Our starting design is an antibody Fv directed at the large ribosomal subunit protein bL19 of Thermosipho melanesiensis.

The target reads: MSMDNLIRIIEKDQVKEVPEFRPGDTVRVYVKFKEGNKERTQAFEGIVISLRGSGVGKTFTVRRIGANGIGVERIFPLYAPIIEKIEVVRRGKVRRAKLYYLRNIRGKVKIKERR

The starting design reads: VH: QVQLQQSGPRLVRPSQTLSLTCAISGDSVTSKYYTWSWIRQSPSRGLEWLGRTYYLSKWLNDYAVSVKSRITVNPDTSRNQFTLQLNSVTPEDTALYYCARSDLMFQRFDIWGQGTLVTVSS VL: QSALTQPASVSGSPGQSITISCTGTSSDIGRLDYVSWYQQHPDKAPKVLLYEVSKRPSGVSSRFSGSKSGNTASLTISGLQAEDQADYHCSSFTPSGVFVFGGGTKLTVL

Structure prediction before any mutation:
């Protein structure tokens, strides 16, 4: 058993259910945070443009166009307990694992849907 | 009320290890919302983030490239503390050292310790 | 050298508005909304003033506002007061889990 497989097995017992998604998919990420003593939830919806790292420390980057028409990206730890849930809103068909070129596209991104 | 209280020596000789401790009250070092950082300040470099530790089912660390080969940040869950170890110090490591809490949601430093001035000289 | 560029000093008279800039790159300031601002009085620890570019924590005066355009974030202090005399630092967060700070700006109230 490789070290990566052993780490994955241990981390599986600690990790909540995460839907399968990949770069090009549109996801809605619900994140818990504290404001004073109160726990609140905020949603962030956009296109997954990369996944980075491995194991418990794995992160993913989501890009959306903000209200002012300017692109905004956020970085989420995939297995962080503050992520309440991730919804796959739309599955995208792409040929690349990293979609950094979307940063140069002005306006709405057109990615073909996949099943 | 969350507070961070620092402790450790104020004078360290060159080539030795700088060690500082940050005690947490009003929160847990294992909190799912927060990460625990060390930041230093000097006139020549201003504020400089050094590294952090945090818990996501296991302990993780992130370190600044400039100190990555010499730094360790460790939690102590039994004492609700975290520590800085910086090996092989030189006079360039003379600075005012802070511990600080950051949140995973906003990546801001919302709680700071009082600061510890550490001088590295013979 | 700091990763984010701030002016070394800024000055203004009571009642005026001043702006402090913080310039980075597209990978820290431009694309990400992790910009924070800290106020630091002499012999005191920094205190978070703004986060997420423009949001104020509870207890921070509405005289402090933040914005960004391109790769430059800005802190604006309106109605300048004597107690605003302090050092101001900007920060951001990168995808690799690294925080970066500006070099700091000393604000003098004349």
């Amino acid at each position: 058993m490789s070290m990566d497989n052993l780490i994955r097995i241990i981390e599986k017992d600690q990790v909540k259910e995460v839907p399968e998604f990949r770069p090009g998919d549109t996801v809605r990420v619900y994140v818990k945070f504290k404001e004073g003593n109160k726990e609140r939830t905020q949603a962030f919806e956009g296109i997954v443009i990369s996944l980075r790292g491995s194991g418990v420390g794995k992160t993913f980057t989501v890009r959306r166009i903000g209200a002012n028409g300017i692109g905004v990206e956020r970085i989420f730890p995939l297995y962080a307990p503050i992520i309440e849930k991730i919804e796959v809103v739309r599955r995208g068909k792409v040929r690349r694992a990293k979609l950094y070129y979307l940063r140069n596209i002005r306006g709405k991104v057109k990615i073909k849907e996949r099943r | 009320q969350v507070q961070l209280q620092q402790s450790g020596p104020r004078l360290v000789r060159p080539s030795q290890t700088l060690s500082l401790t940050c005690a947490i009250s009003g929160d847990s070092v294992t909190s799912k919302y927060y990460t625990w950082s060390w930041i230093r300040q000097s006139p020549s470099r201003g504020l400089e983030w050094l590294g952090r530790t945090y818990y996501l089912s296991k302990w993780l660390n992130d370190y600044a490239v400039s100190v990555k080969s010499r730094i360790t940040v460790n939690p102590d869950t039994s004492r609700n503390q975290f520590t800085l170890q910086l090996n092989s110090v030189t006079p360039e490591d003379t600075a005012l050292y802070y511990c600080a809490r950051s949140d995973l949601m906003f990546q801001r430093f919302d709680i700071w310790g009082q600061g510890t001035l550490v001088t590295v000289s013979s | 050298q700091s990763a984010l560029t701030q002016p070394a000093s800024v000055s203004g008279s009571p009642g005026q508005s001043i702006t402090i800039s913080c310039t980075g790159t597209s990978s820290d300031i431009g694309r990400l909304d992790y910009v924070s601002w800290y106020q630091q009085h002499p012999d005191k620890a920094p205190k978070v003033l703004l986060y997420e570019v423009s949001k104020r924590p509870s207890g921070v005066s509405s005289r402090f506002s933040g914005s960004k355009s391109g790769n430059t974030a800005s802190l604006t202090i309106s109605g300048l007061q004597a107690e605003d005399q302090a050092d101001y630092h900007c920060s951001s967060f990168t995808p690799s889990g690294v925080f970066v700070f500006g070099g700091g700006t000393k604000l003098t109230v004349l």

Nothing here is measured in a lab: every structure and every outcome is a computed prediction. Binder residues are marked heavy or light and numbered sequentially along each chain.

How does the Fv sit? Heavy Tyr33, Leu104, Met105 and Phe106 cover a nonpolar patch formed by target Val31, Phe33 and Ile82, while CDR-H2 rests against target Val56 and Ala80. Light Leu32 and Pro95 meet target Ile75, and salt bridges join light Arg31 to target Glu73 and light Glu52 to target Arg74.

Does heavy Tyr34Asp + light Arg31Asn + light Ser96Gln reduce predicted binding? Yes, greatly. Light Arg31 holds target Glu73 by a backbone hydrogen bond and a salt bridge, and neutral asparagine cannot supply the bridge. The other two original residues only graze the target. The edited binder cannot be placed reliably, so no single edit can be blamed, and we keep the start.

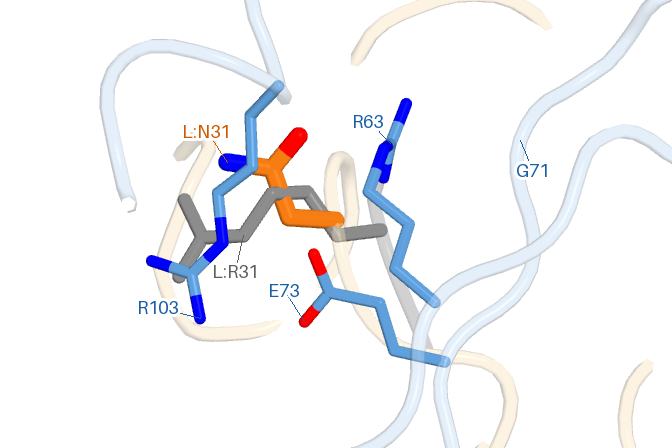
Light Arg31Asn with target Arg63, Glu73 and Arg103, the old side chain in gray, the new in orange and target residues in blue. In every panel, a dashed line is a polar contact in that particular model; the text counts only contacts that most of the models share.

How does heavy Leu56Ile compare with the starting design? It probably matches it. Leucine contacts target Ala80, and isoleucine, branching nearer the backbone, adds target Val56 and Tyr79. But heavy Met105 loses contacts, including its backbone hydrogen bond to target Arg74, so gains and losses may cancel. We stay with the start.

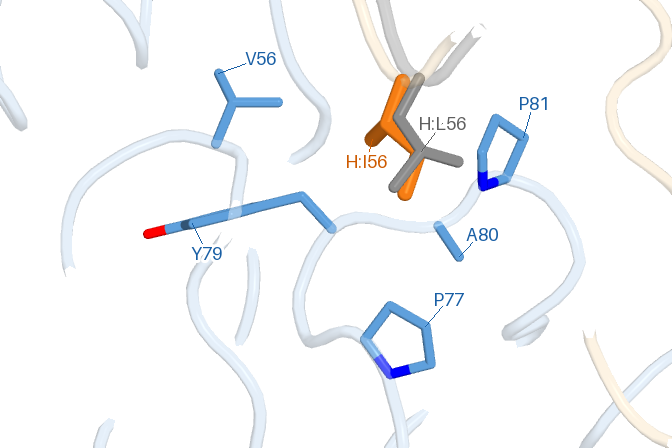
Heavy Leu56Ile with target Val56, Tyr79 and Ala80.

Should we consider heavy Leu56Gly a downgrade? Yes, it is a predicted downgrade. Without a side chain, this position gives up target Ala80 and only brushes target Pro81, while heavy Lys58 leaves target Val56. This largely nonpolar surface seems to want some bulk against it, and we drop the edit.

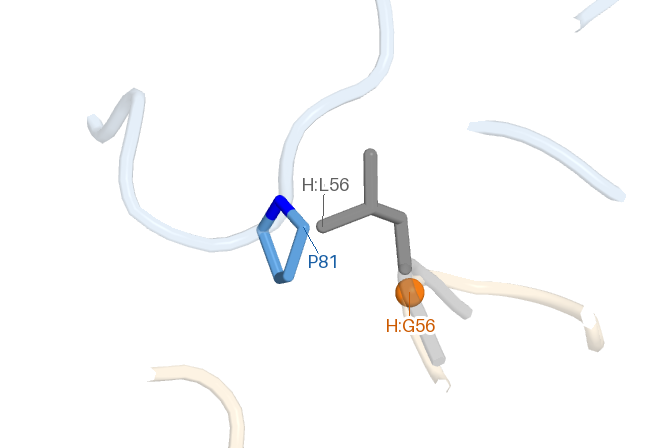
Heavy Leu56Gly with target Pro81, the old binder laid onto the new pose.

Does heavy Met105Ile + heavy Phe106Tyr + light Arg31Asn reduce binding? No, predicted binding holds. In CDR-H3, isoleucine keeps target Val31 but trades methionine's other partners for target Ile82, and tyrosine exchanges contact with target Phe33 for a hydrogen bond to target Gln42. Light Asn31 loses target Glu73, so that salt bridge appears dispensable in this company. None of these edits is kept.

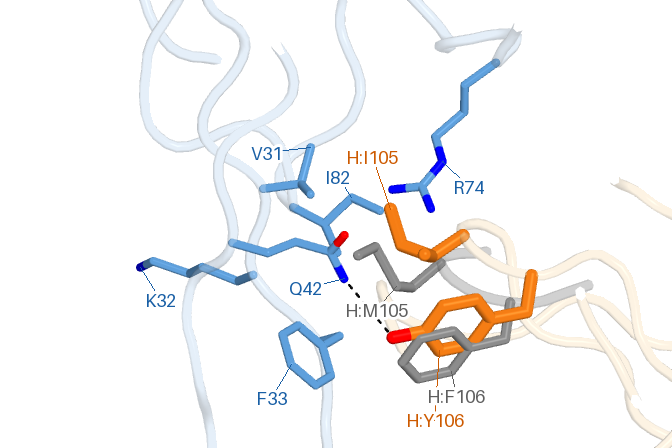
Heavy Met105Ile + heavy Phe106Tyr with target Val31, Phe33, Gln42 and Ile82.

How does light Ser96Trp affect the binder? It probably performs like the start, which we retain. Serine and tryptophan alike only skim target Arg52, suggesting that this CDR-L3 position lies at the rim, where a large ring finds little to cover.

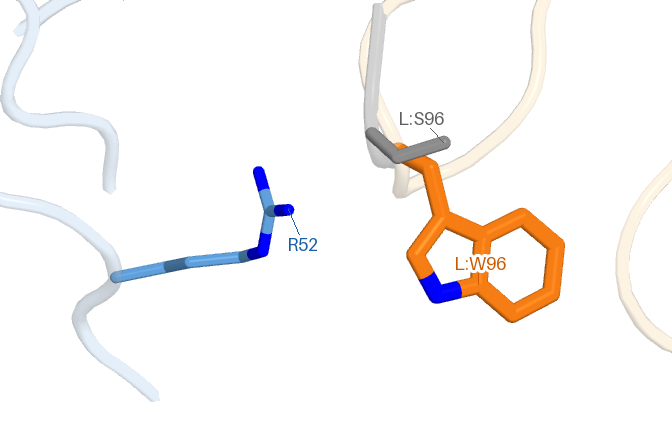
Light Ser96Trp with target Arg52.

Is light Tyr34Arg a downgrade? No, it is a predicted upgrade, and gives the best design so far. Tyrosine's hydrogen bond to the backbone of target Ile75 gives way to an arginine lying along target Arg74. Neighboring positive charges hardly explain a gain, but light Asp33 now forms a salt bridge with that same target arginine, so the benefit may be indirect.

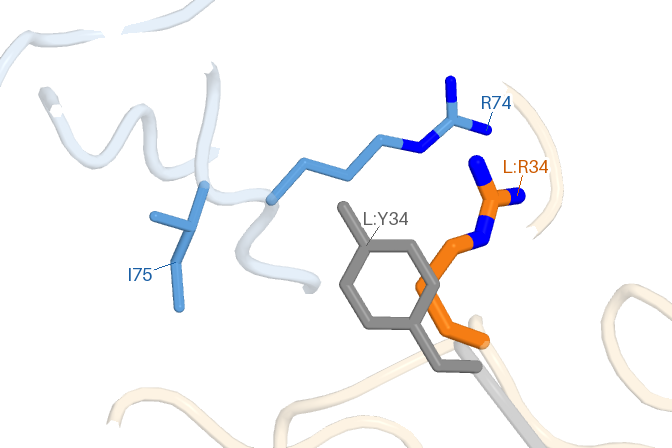
Light Tyr34Arg with target Arg74 and Ile75.

Does adding heavy Tyr33Ile + heavy Leu56Asp + light Glu52Ser reduce predicted binding? Yes, severely, and no trustworthy pose emerges. The edits remove a tyrosine that touches target Phe33 and Ile82 and hydrogen-bonds to target Glu39, put a charge where leucine meets target Ala80, and take away an acidic partner of target Arg74. Any of these could hurt, and we discard all three.

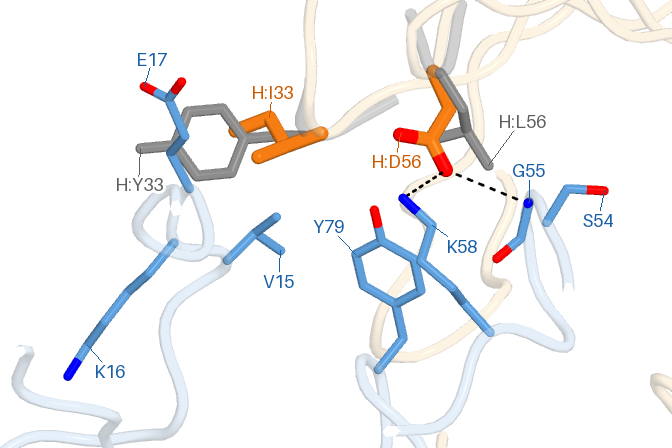
Heavy Tyr33Ile + heavy Leu56Asp with target Val15, Lys16, Ser54 and Tyr79, the old binder laid onto the new pose.

How does light Pro95Val fare against the best design so far? It probably falls far short. Proline sits against target Ile75, whereas valine scarcely reaches it, and the bridge from light Asp33 to target Arg74 disappears. Proline's ring may hold CDR-L3 in a shape that valine does not support. We leave valine behind.

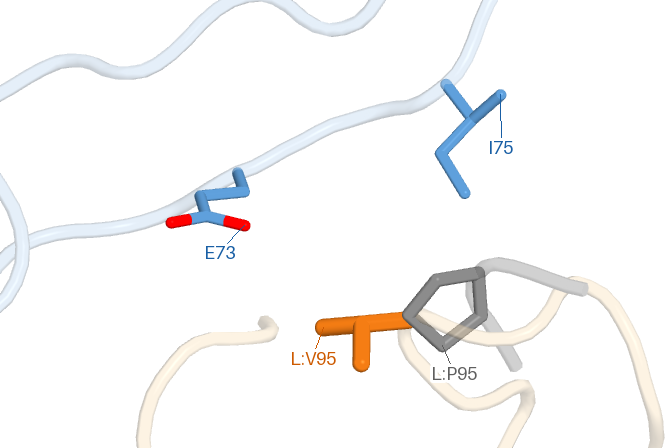
Light Pro95Val with target Glu73 and Ile75.

Should heavy Leu60Trp count as a downgrade? Yes, it is predicted to be a large one, and is dropped. This CDR-H2 leucine only lightly meets target Val56 and Gly57, and with tryptophan the binder's placement becomes uncertain. The ring may be too bulky, though we have no new contacts to confirm it.

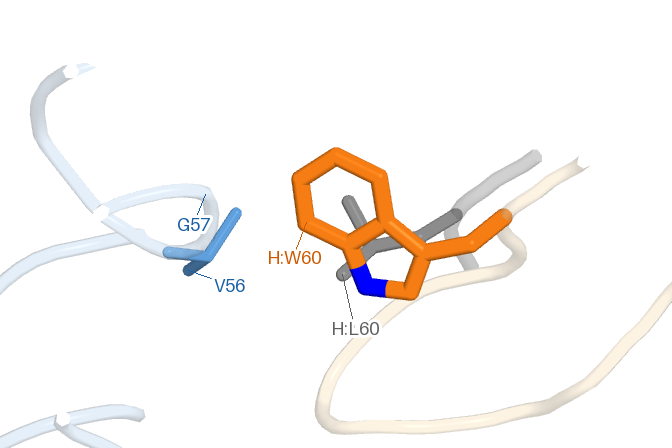
Heavy Leu60Trp with target Val56 and Gly57.

Does heavy Leu56Ile reduce binding with light Arg34 in place? No, it increases predicted binding, and we carry it forward. Where leucine contacts just target Ala80, isoleucine also nestles against target Val56, Pro77, Tyr79 and Pro81. The earlier losses at heavy Met105 do not recur, which may be why a once neutral edit now helps. An edit's worth depends on its background.

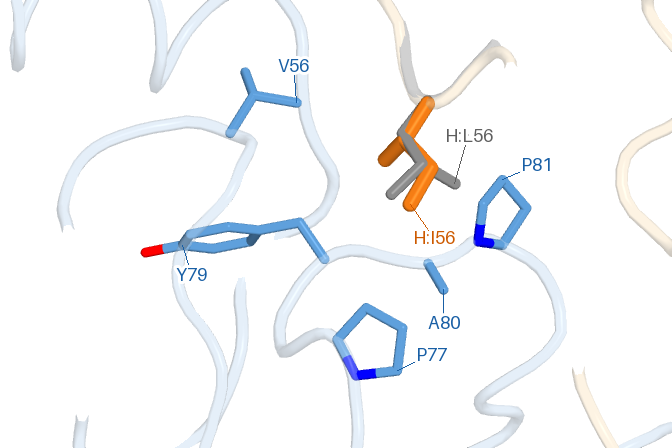
Heavy Leu56Ile with target Val56, Pro77, Tyr79, Ala80 and Pro81.

How does heavy Lys58Arg compare with the best design so far? It probably underperforms it. Arginine keeps lysine's contact with target Val56 and adds a salt bridge to target Glu11. However, heavy Met105 and Phe106 both come away from target Phe33, which may cost more than the bridge earns. Lysine stays.

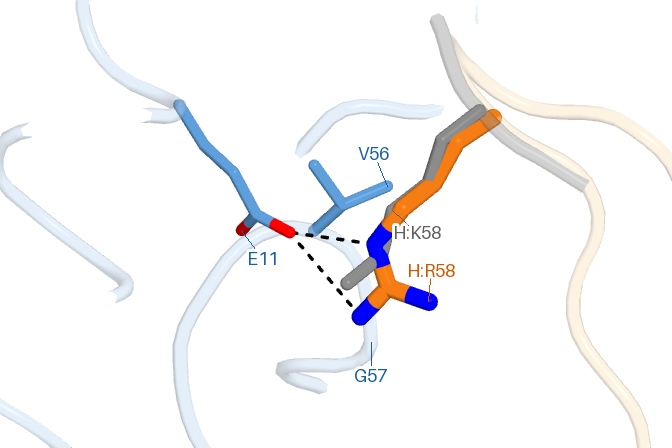
Heavy Lys58Arg with target Glu11, Val56 and Gly57.

Is light Asp33Leu a step down? Yes, it is a predicted step down, and we set it aside. Aspartate touches target Val72 and pairs with target Arg74, while leucine gives up both to lean on target Arg103. Losing an acid beside light Arg34 and target Arg74 plausibly leaves their charges less well balanced.

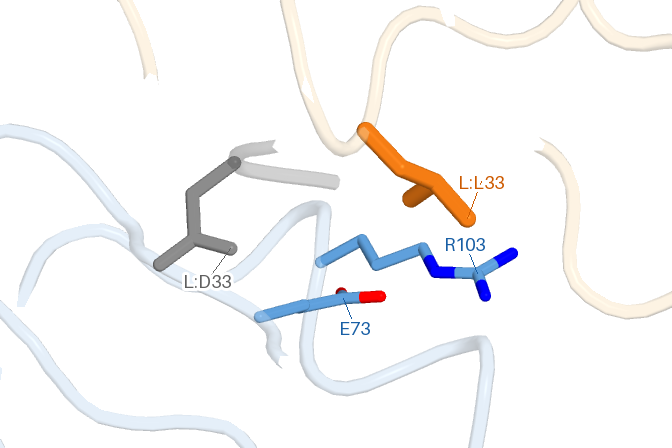
Light Asp33Leu with target Glu73 and Arg103, the old binder laid onto the new pose.

Does light Arg34Val reduce predicted binding? Yes, it does. The long arginine lies along target Arg74, but valine hardly reaches it, and light Asp33 loses target Val72. Since bulky tyrosine also trails arginine, this CDR-L1 position may need flexible reach or charge more than size alone. Arginine stays.

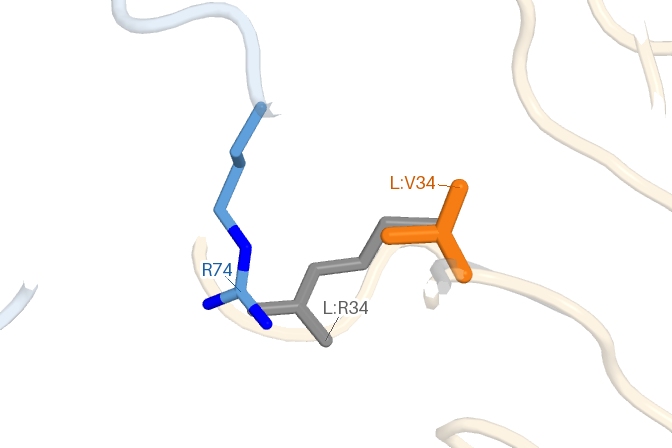
Light Arg34Val with target Arg74.

How does light Asp33Leu + light Phe93Leu + light Pro95Asp compare with the best design so far? It probably outperforms it, and all three edits go forward. The pose shifts. Light Leu33 again trades target Val72 and Arg74 for Arg103, and light Leu93 reaches target Ile75, where phenylalanine has no consistent contact. Light Asp95 keeps proline's backbone hydrogen bond to target Arg52 but leaves target Ile75 for target Tyr100 and a salt bridge with target Arg103, despite the nearby negative charge of target Glu73. This design alone cannot divide the credit.

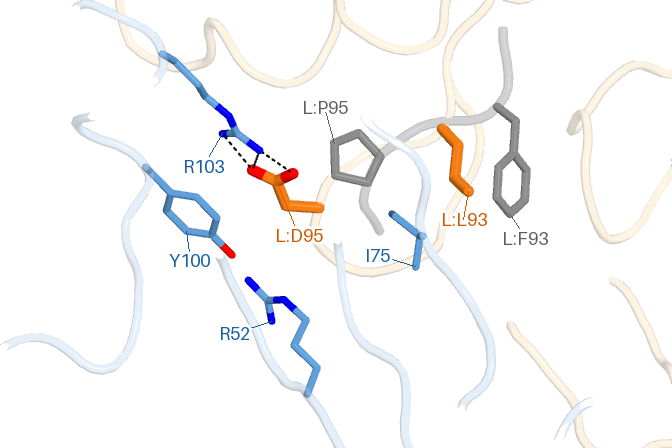
Light Pro95Asp + light Phe93Leu with target Arg52, Ile75, Tyr100 and Arg103.

Should the reversal light Asp95Pro be considered a downgrade? Yes, the predicted drop is steep, so aspartate stays. Proline still touches target Tyr100 but loses the links to target Arg52 and Arg103, and light Arg34 loses its salt bridge with target Glu73. This single edit singles out light Asp95 as important in the shifted pose, probably through its charge.

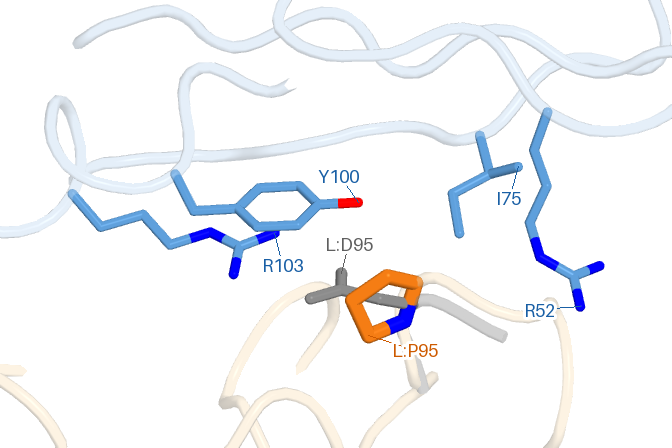
Light Asp95Pro with target Arg52, Ile75, Tyr100 and Arg103.

The best design overall carries heavy Leu56Ile + light Asp33Leu + light Tyr34Arg + light Phe93Leu + light Pro95Asp. It is predicted to be far better than the start, with a confidently modelled interface.

It reads: VH: QVQLQQSGPRLVRPSQTLSLTCAISGDSVTSKYYTWSWIRQSPSRGLEWLGRTYYISKWLNDYAVSVKSRITVNPDTSRNQFTLQLNSVTPEDTALYYCARSDLMFQRFDIWGQGTLVTVSS VL: QSALTQPASVSGSPGQSITISCTGTSSDIGRLLRVSWYQQHPDKAPKVLLYEVSKRPSGVSSRFSGSKSGNTASLTISGLQAEDQADYHCSSLTDSGVFVFGGGTKLTVL

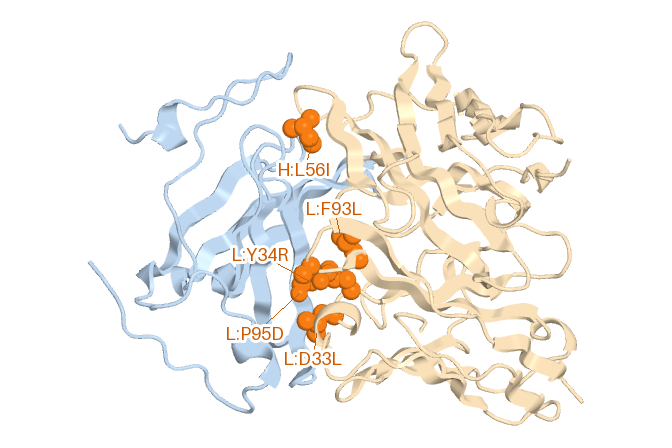
The whole final complex, with the target pale blue, the binder pale orange and side chains that differ from the start as orange spheres.

What, then, does this target want? On the heavy chain, the predictions favor a mostly nonpolar face: isoleucine at 56 against target Val56 and the stretch from Pro77 to Pro81, with Tyr33 and the hydrophobic residues at 104 to 106 covering target Val31, Phe33 and Ile82. On the light chain, they favor complementary charges, with Arg34, Glu52 and Asp95 facing target Glu73, Arg74 and Arg103 respectively. Light Leu33 and Leu93 accompany these, though neither is shown to help alone.

The predictions argue against glycine at heavy 56, arginine at heavy 58, tryptophan at heavy 60 and valine at light 34 or 95. They also disfavor leucine at light 33 as a lone edit, and a return to proline at light 95 once the pose has shifted. Above all, they favor new contacts that fit the rest of the interface, since even an added salt bridge can come with a net loss.